# Design review: a nanobody against the copper chaperone PCu(A)C

The site on the Streptomyces copper chaperone PCu(A)C posed a mixed chemical problem. Its strands presented flexible methionines alongside tyrosines and charged groups, while its loops were rich in small residues. A binder had to cover the nonpolar surface without leaving polar groups cut off from both water and a partner.

Target sequence: MGISDARIFLPYGDGRYTSVYFRIANSGDADDELTSVTSPEMEEAMLSTDRSNGQGAASMTMVGSATVPGGGTLAMSPYGLNVMVKTKTKTHWRPGDSVPFVLHFRHSGSRKSLAVVVRPGID

Starting nanobody: QVQLVESGGGLVQAGGSLRLSCAASGFTNRIIFGYWYRQAPGKEREWVAAISVEGGTTRYADSVKGRFTISRDNAKNTVYLQMNSLKPEDTAVYYCNVLVMIAPGMYPEYWGQGTQVTVSA

In silico complex, binder last:
């Protein structure tokens, strides 16, 4: 498993909730599953999917796992699969700061990643 | 404008049941998750349960699994917590919390004022 393009949005206002996104490349032959994401800086992390796709009301739902196809890539995005997180404390992050994460796979074990803090897109 | 009002708390003997309600008003249709938290005297507020407004997927803290059930009624814009097999350790102020999604990564949260649950031995 190769992890790239990891980014986390600055939390909105004084809140402790935000989303983090990863790009996951599976160079193996078999499918694998991302089952959870953890971080020493997070109280909670949840795999979620946004299915609003321009159809009106917000439609974020929780998911238990996400498939990473053998020989393929799973790319998370703001309007799709994401990891919703709650920080342990209010953050003082600036854009460009790094936040440590561990991605847990059903078959490949664990992989560390540093997510870069960026501003959330409003547009 | 936006308001969350909890109700259904009270005094109950161990082994008993209570149903908490959280009625949301002033919201449009941007609530994505509903939550219950609780805070016992002298302790930090702790998460109890969560529900996705769409799909109704639920999660629970280990200490309440099998005893508590979170649910929602989207027509009434209300989130519920059914609490069964109550223990003295469940004594706390219970808070409703919701997340709204303005845009990806922008999740303002709103809190109710809390409702007291007291479980006597």
């Amino acid at each position: 498993m190769g992890i790239s393009d990891a980014r986390i949005f600055l939390p909105y206002g004084d809140g402790r909730y935000t989303s983090v996104y990863f790009r996951i490349a599976n160079s193996g032959d078999a499918d694998d599953e991302l089952t959870s994401v953890t971080s020493p800086e997070m109280e909670e992390a949840m795999l979620s999917t946004d299915r609003s796709n321009g159809q009106g009301a917000a439609s974020m739902t929780m998911v238990g796992s996400a498939t990473v196809p053998g020989g393929g890539t799973l790319a998370m995005s703001p309007y799709g699969l994401n990891v919703m997180v709650k920080t342990k404390t209010k953050t003082h992050w600036r854009p460009g700061d790094s936040v440590p994460f561990v991605l847990h796979f059903r078959h490949s074990g664990s992989r560390k990643s540093l997510a870069v803090v960026v501003r959330p897109g409003i547009d | 404008q936006v308001q969350l009002v909890e109700s259904g708390g009270g005094l109950v003997q161990a082994g008993g049941s209570l149903r908490l309600s959280c009625a949301a008003s002033g919201f449009t249709n941007r609530i994505i998750f509903g939550y219950w938290y609780r805070q016992a005297p002298g302790k930090e507020r702790e998460w109890v349960a969560a529900i996705s407004v769409e799909g109704g997927t639920t999660r629970y803290a280990d200490s309440v699994k099998g005893r508590f059930t979170i649910s929602r009624d989207n027509a009434k814009n209300t989130v519920y917590l059914q609490m069964n097999s109550l223990k003295p350790e469940d004594t706390a102020v219970y808070y409703c919390n919701v997340l709204v999604m303005i845009a990806p990564g922008m999740y303002p949260e709103y809190w109710g004022q809390g409702t007291q649950v007291t479980v006597s031995a």

Nothing was measured in a lab: the structures and every effect on binding were computed. Numbering runs sequentially along each chain and follows no antibody scheme.

In the starting model, Phe33 in the binder's first binding loop, CDR1, lay against target Met46, Met60, Met62 and Met84. CDR2 also reached target Met62, and CDR3 spread across target Tyr12, Tyr17 and Tyr79. A script chose the replacements, and each trial was built on and compared with the current lead, the best design up to that point.

## Trial 1: A50P/S52T/P108A

In essence, A50P/S52T/P108A left predicted binding about as it was, and the set was not kept. In CDR2, positions 50 and 52 lost their marginal contact around target Met62. In CDR3, Ala108 rested on target Tyr12 as proline had, suggesting that this contact did not require a ring. Losses elsewhere, including the hydrogen bond from framework Tyr37 to target Lys86, carried no evident net cost.

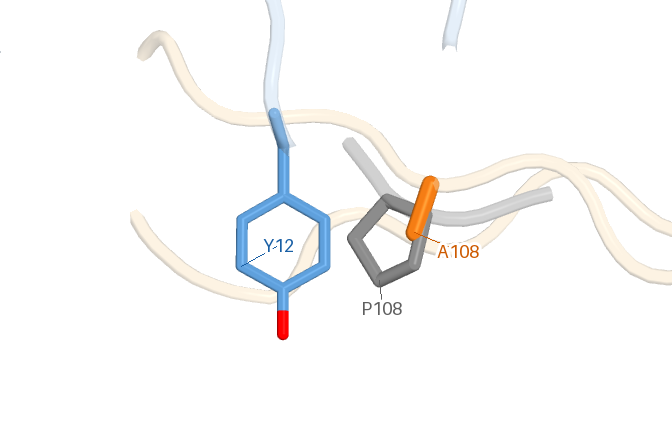
P108A is shown beside target Tyr12, with the old side chain in gray, the new one in orange and the target in blue. Only one of the repeated predictions is pictured each time, with dashes for its possible hydrogen bonds; the text goes by what most predictions agree on, which may be fewer bonds.

## Trial 2: L99R

For predicted binding, L99R was severely detrimental and was discarded. Leu99 in CDR3 had nestled against target Tyr17 and Met84, whereas the arginine variant could not be placed reliably on the target. A long, charged side chain probably suited this nonpolar spot poorly.

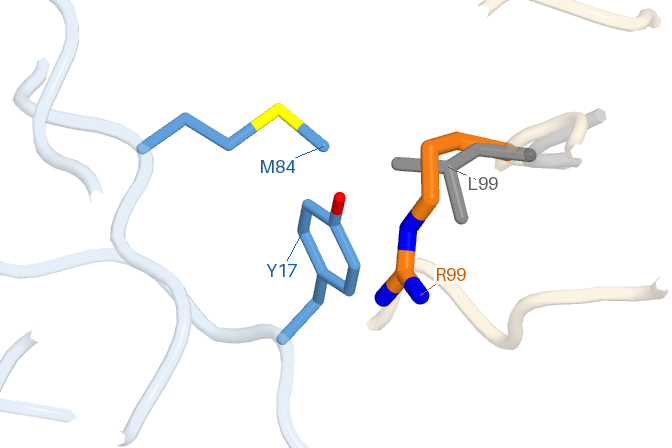
L99R is shown with target Tyr17 and Met84.

## Trial 3: E109G

Against the current lead, E109G was predicted to lose heavily on binding and was dropped. Glu109 in CDR3 had leaned on target Tyr17, and with glycine no dependable binding arrangement emerged. Removing the side chain may have both uncovered the tyrosine and loosened the loop.

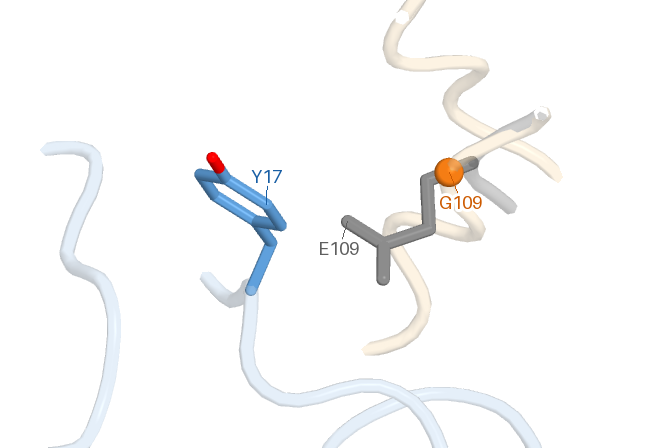
E109G is shown near target Tyr17, with the variant superimposed on the earlier design's pose.

## Trial 4: S52L/T57E/P104V

Swapped into the current lead, S52L/T57E/P104V impaired modelled binding and was not retained. In CDR2, Leu52 gained packing against target Met62, while Glu57 gave up threonine's contact with it. In CDR3, Val104 met target Pro78 and Tyr79 as proline had. Binder Phe33 also came away from target Met60, so poorer methionine coverage may have contributed, but no single replacement could be blamed.

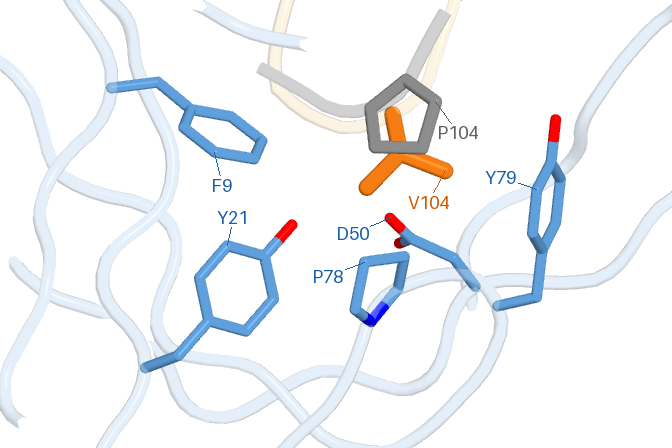
P104V is shown among target Phe9, Tyr21, Asp50, Pro78 and Tyr79.

## Trial 5: G34A/S52D/T57N

What G34A/S52D/T57N did was boost predicted binding greatly, and all three replacements entered the current lead. Where serine had only grazed the target, Asp52 in CDR2 settled against target Thr61 and Met62 and hydrogen-bonded to the latter's backbone. Binder Asn57 touched this stretch only lightly, and Ala34 in CDR1, like the glycine before it, made no lasting contact.

Nearby in CDR1, Asn29 gained packing against target Ala57 and a backbone-to-backbone hydrogen bond with target Ala58, while binder Arg30 bonded to the backbone of target Gly56. A short carboxylate is a good acceptor for a backbone amide, so Asp52 plausibly helped anchor this segment, although the gain belonged to the set as a whole.

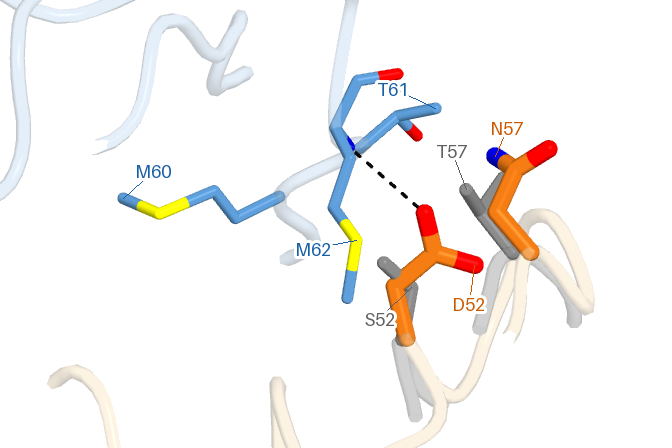
S52D and T57N are shown beside target Met60, Thr61 and Met62.

## Trial 6: M101R

For computed binding, M101R was beneficial, and it was carried forward. Met101 in CDR3 had lain against target Asp50 and Ala58, offering the acid no countercharge. Arginine preserved that packing, formed salt bridges with target Asp50 and Asp123, and hydrogen-bonded to target Ser52. Its aliphatic stem apparently did methionine's job while its charged tip satisfied an acidic patch. Packing elsewhere shifted too, with binder Arg30 gaining contact against target Gly56 and binder Asn29 leaving target Ala57.

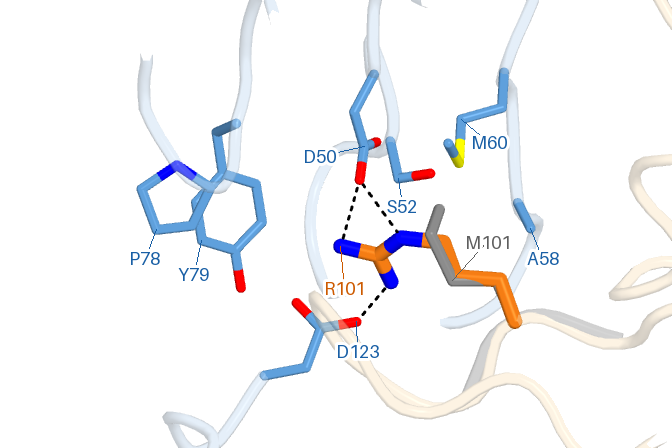
M101R is shown with target residues including Asp50, Ser52, Ala58 and Asp123.

## Trial 7: P104R

Compared with the current lead, P104R was expected to lose on binding and was set aside. Arg104 in CDR3 stayed against target Pro78 and Tyr79 and added hydrogen bonds involving target Pro78 and Asp123. However, binder Tyr107 lost its bond to target Ser19, and binder Arg59 left target Met62. Proline's restraint on the loop may have been worth more than the added polar contacts.

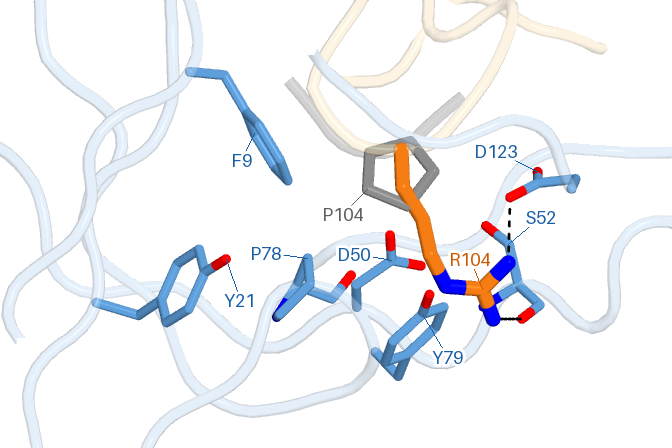
P104R is shown with target residues including Pro78, Tyr79 and Asp123.

## Trial 8: L99V

Introduced into the current lead, L99V sharply impaired predicted binding, so leucine stayed. The shorter valine still reached target Tyr17 but no longer met target Met84, and the CDR1 hydrogen bonds to target Gly56 and Ala58 disappeared. Nonpolar character alone seemed insufficient at this CDR3 position without leucine's reach and shape.

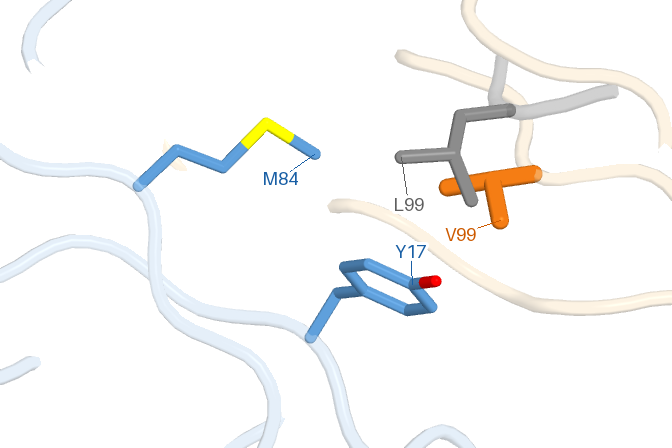
L99V is shown beside target Tyr17 and Met84.

## Trial 9: L99P

The effect of L99P was to reduce modelled binding greatly, and it was rejected. Pro99 touched both target Tyr17 and Met84, and new contacts appeared elsewhere, including a salt bridge from binder Arg59 to target Glu44. The contacts did not explain the result. Proline lacks an amide hydrogen and restricts backbone angles, so it may have strained the base of CDR3.

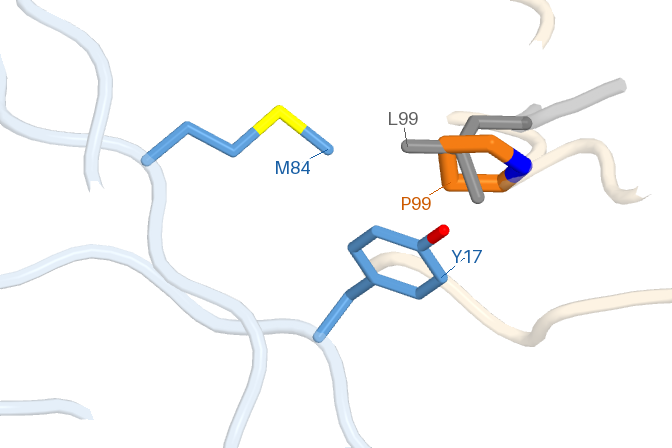
L99P is shown with target Tyr17 and Met84.

## Trial 10: Y107V

For predicted binding, Y107V was strongly detrimental and was not kept. Tyr107 in CDR3 had fitted among target Tyr17, Thr18, Ser19, Met60 and Met84, with a hydrogen bond to the serine. Valine retained only the Met84 contact, and binder Arg101 lost its bond to target Ser52. The small branched side chain probably left much of the ring's space unfilled.

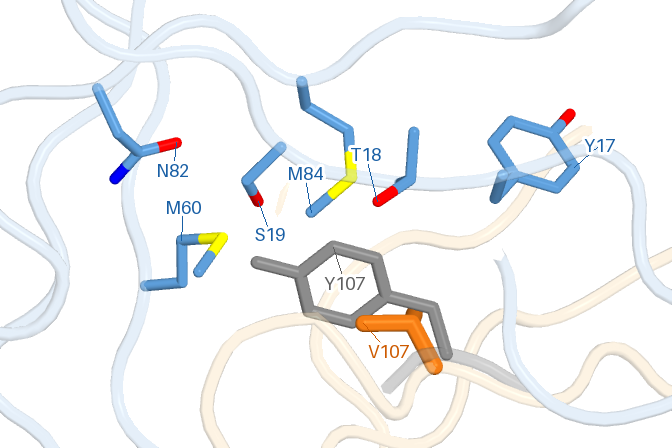
Y107V is shown among target Tyr17, Thr18, Ser19, Met60, Asn82 and Met84.

## Trial 11: R30G/N97R/G105Y

Against the current lead, R30G/N97R/G105Y lost by a wide margin on computed binding and was discarded. In CDR1, Gly30 gave up arginine's hold on target Gly56. In CDR3, Arg97 hydrogen-bonded to target Tyr17 and paired with target Glu44, but also approached the positive charge of target Lys86. Binder Tyr105 pressed against a surface that glycine had mostly skimmed, including target Phe9 and Tyr12. Lost anchoring, repulsion or crowding could each have outweighed the new contacts, and the trial did not separate them.

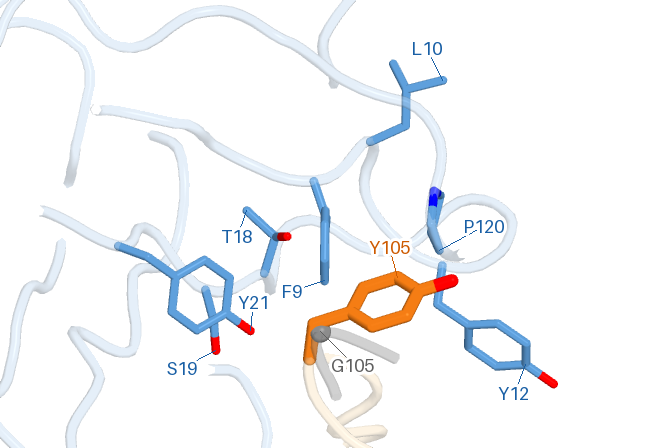
G105Y is shown with target residues including Phe9, Tyr12, Thr18, Ser19 and Pro120.

## Trial 12: E109W

Placed in the current lead, E109W badly impaired predicted binding and was dropped. Tryptophan kept glutamate's contact with target Tyr17 and extended to target Gly15 and Arg16, so lost packing was no explanation. Since glycine had also fared poorly at this CDR3 position, glutamate's charge may have mattered near the target's basic Arg16 and Lys86, although the current lead showed no salt bridge there.

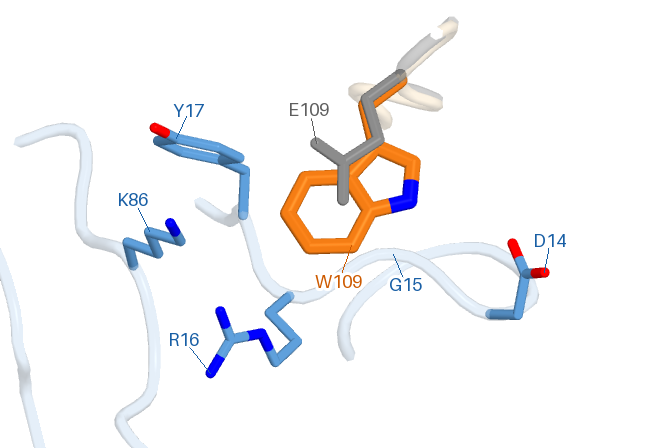
E109W is shown beside target Asp14, Gly15, Arg16, Tyr17 and Lys86.

## Trial 13: Y107M

What Y107M did was reduce expected binding steeply, and tyrosine was retained. Met107 reached target Thr18 and Met84 but lost target Tyr17, Ser19 and Met60. Elsewhere in CDR3, Arg101 lost its bond to target Ser52 and Ile102 left target Tyr12. A flexible nonpolar chain apparently could not stand in for a broad, flat ring, which may also have helped position the loop.

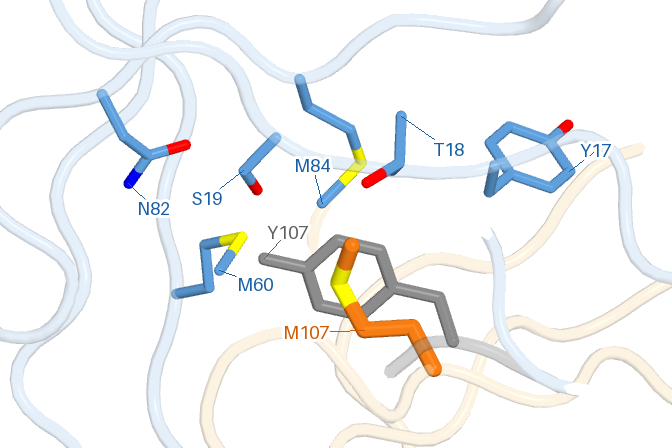
Y107M is shown among target Tyr17, Thr18, Ser19, Met60, Asn82 and Met84.

## Trial 14: Y35L

For modelled binding, Y35L was roughly neutral, and the current lead stood. Tyr35 in CDR1 had only brushed target Tyr17 and Glu44, and leucine remained in faint contact with the former. Binder Asn57 lost packing against target Met62 with little apparent effect. Position 35 seemed peripheral enough to do without its ring.

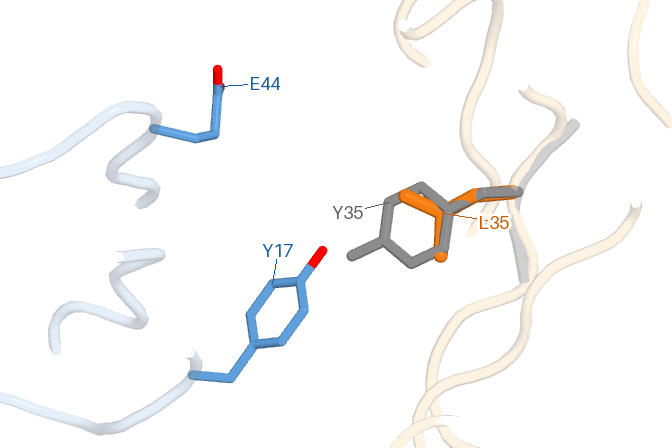
Y35L is shown near target Tyr17 and Glu44.

## Trial 15: N29L

Set against the current lead, N29L was predicted to lose on binding and was not adopted. The backbone of Asn29 in CDR1 had bonded to that of target Ala58, whereas leucine made no persistent contact. Binder Arg30 and Ile32 also let go of target Gly56 and Ala58, respectively. Because leucine has the same backbone groups, the effect was probably indirect, with asparagine favoring the loop shape that presented them.

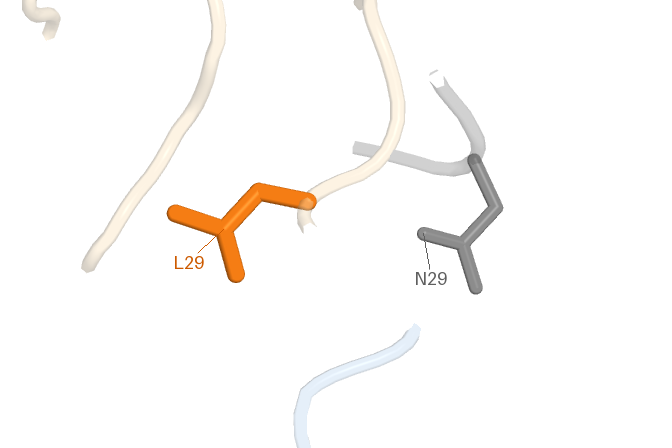
N29L is shown with the old binder superimposed on the new pose and no target residue near enough to draw.

## Trial 16: D52H

Swapped into the current lead, D52H weakened computed binding, so aspartate stayed. His52 in CDR2 bonded to the backbone of target Met60 in place of Met62 and lost the packing against target Thr61 and Met62. CDR1 contacts with target Gly56 and Ala58 were lost as well. The bulkier ring may have shifted the binder along this segment, supporting a role for aspartate in the earlier gain.

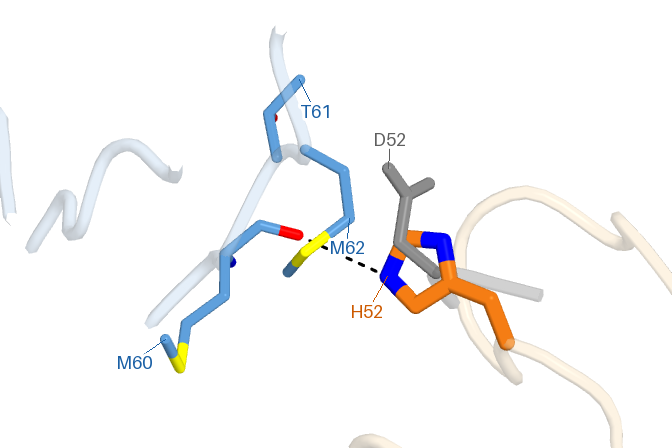
D52H is shown beside target Met60, Thr61 and Met62.

## Trial 17: N29R/Y107F/P108A

The net effect of N29R/Y107F/P108A was to reduce predicted binding, and the set was rejected. Binder Arg29, like leucine before it, lost the backbone bond to target Ala58, and neighboring Arg30 left target Gly56. In CDR3, Phe107 kept most of the ring's packing but lost target Ser19, while Ala108 still met target Tyr12. The lost hydrogen bonds were plausible causes, though their shares could not be assigned.

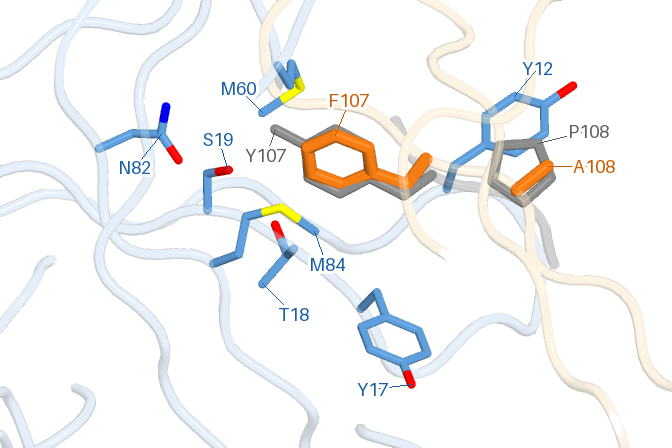
Y107F and P108A are shown with target residues including Tyr12, Tyr17, Ser19, Met60 and Met84.

## Trial 18: Y107F

For predicted binding, Y107F alone was detrimental and was not kept. Phenylalanine still lay against target Tyr17, Thr18, Met60 and Met84, but the packing and hydrogen bond with target Ser19 vanished, with no changes elsewhere. The penalty was smaller than with valine or methionine, suggesting that the ring and its hydroxyl each contributed.

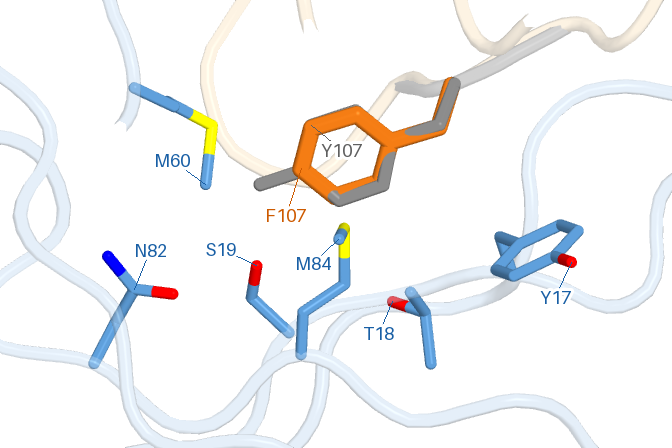
Y107F is shown among target Tyr17, Thr18, Ser19, Met60, Asn82 and Met84.

## Final design: G34A/S52D/T57N/M101R

The best design overall carried G34A/S52D/T57N/M101R. It was predicted to bind far better than the starting nanobody, and its interface was modelled with confidence.

Final sequence: QVQLVESGGGLVQAGGSLRLSCAASGFTNRIIFAYWYRQAPGKEREWVAAIDVEGGNTRYADSVKGRFTISRDNAKNTVYLQMNSLKPEDTAVYYCNVLVRIAPGMYPEYWGQGTQVTVSA

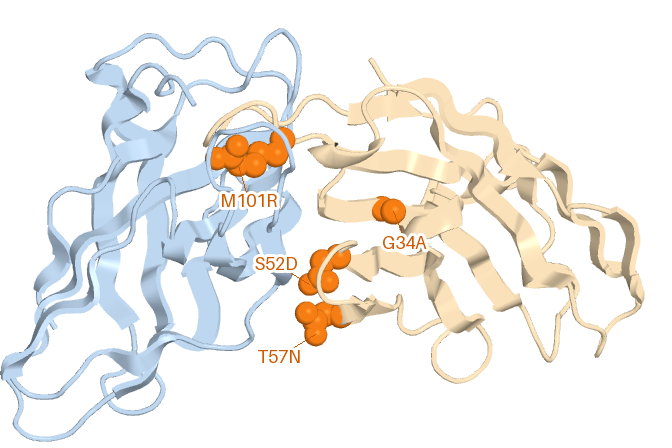
The whole final complex is shown with the target in pale blue, the binder in pale orange and the G34A/S52D/T57N/M101R side chains as orange spheres.

## What this target wants from a binder

The predictions favored a closely fitted nonpolar center, with binder Leu99 spanning target Tyr17 and Met84, and binder Tyr107 supplying both an aromatic ring and a hydroxyl for target Ser19. Binder Phe33 covered the methionine cluster, although no trial replaced it.

Around that center, they favored well-matched polar residues on the binder: arginine at 101 for target Asp50 and Asp123, aspartate at 52 for the backbone of target Met62, and Asn29 with Arg30 for the backbone of the target's Gly56 to Ala58 loop. Binder Pro104 and Glu109 were preferred to the alternatives tried. Binder Ala34 and Asn57 were never tested alone, while position 35, and less certainly 108, appeared tolerant.

The predictions argued against charge, shortening or proline at binder position 99, loss of the ring or hydroxyl at 107, glycine or tryptophan at 109, histidine at 52 and leucine at 29. Added contacts alone were a poor guide, since several larger side chains touched more of the target and still lowered predicted binding.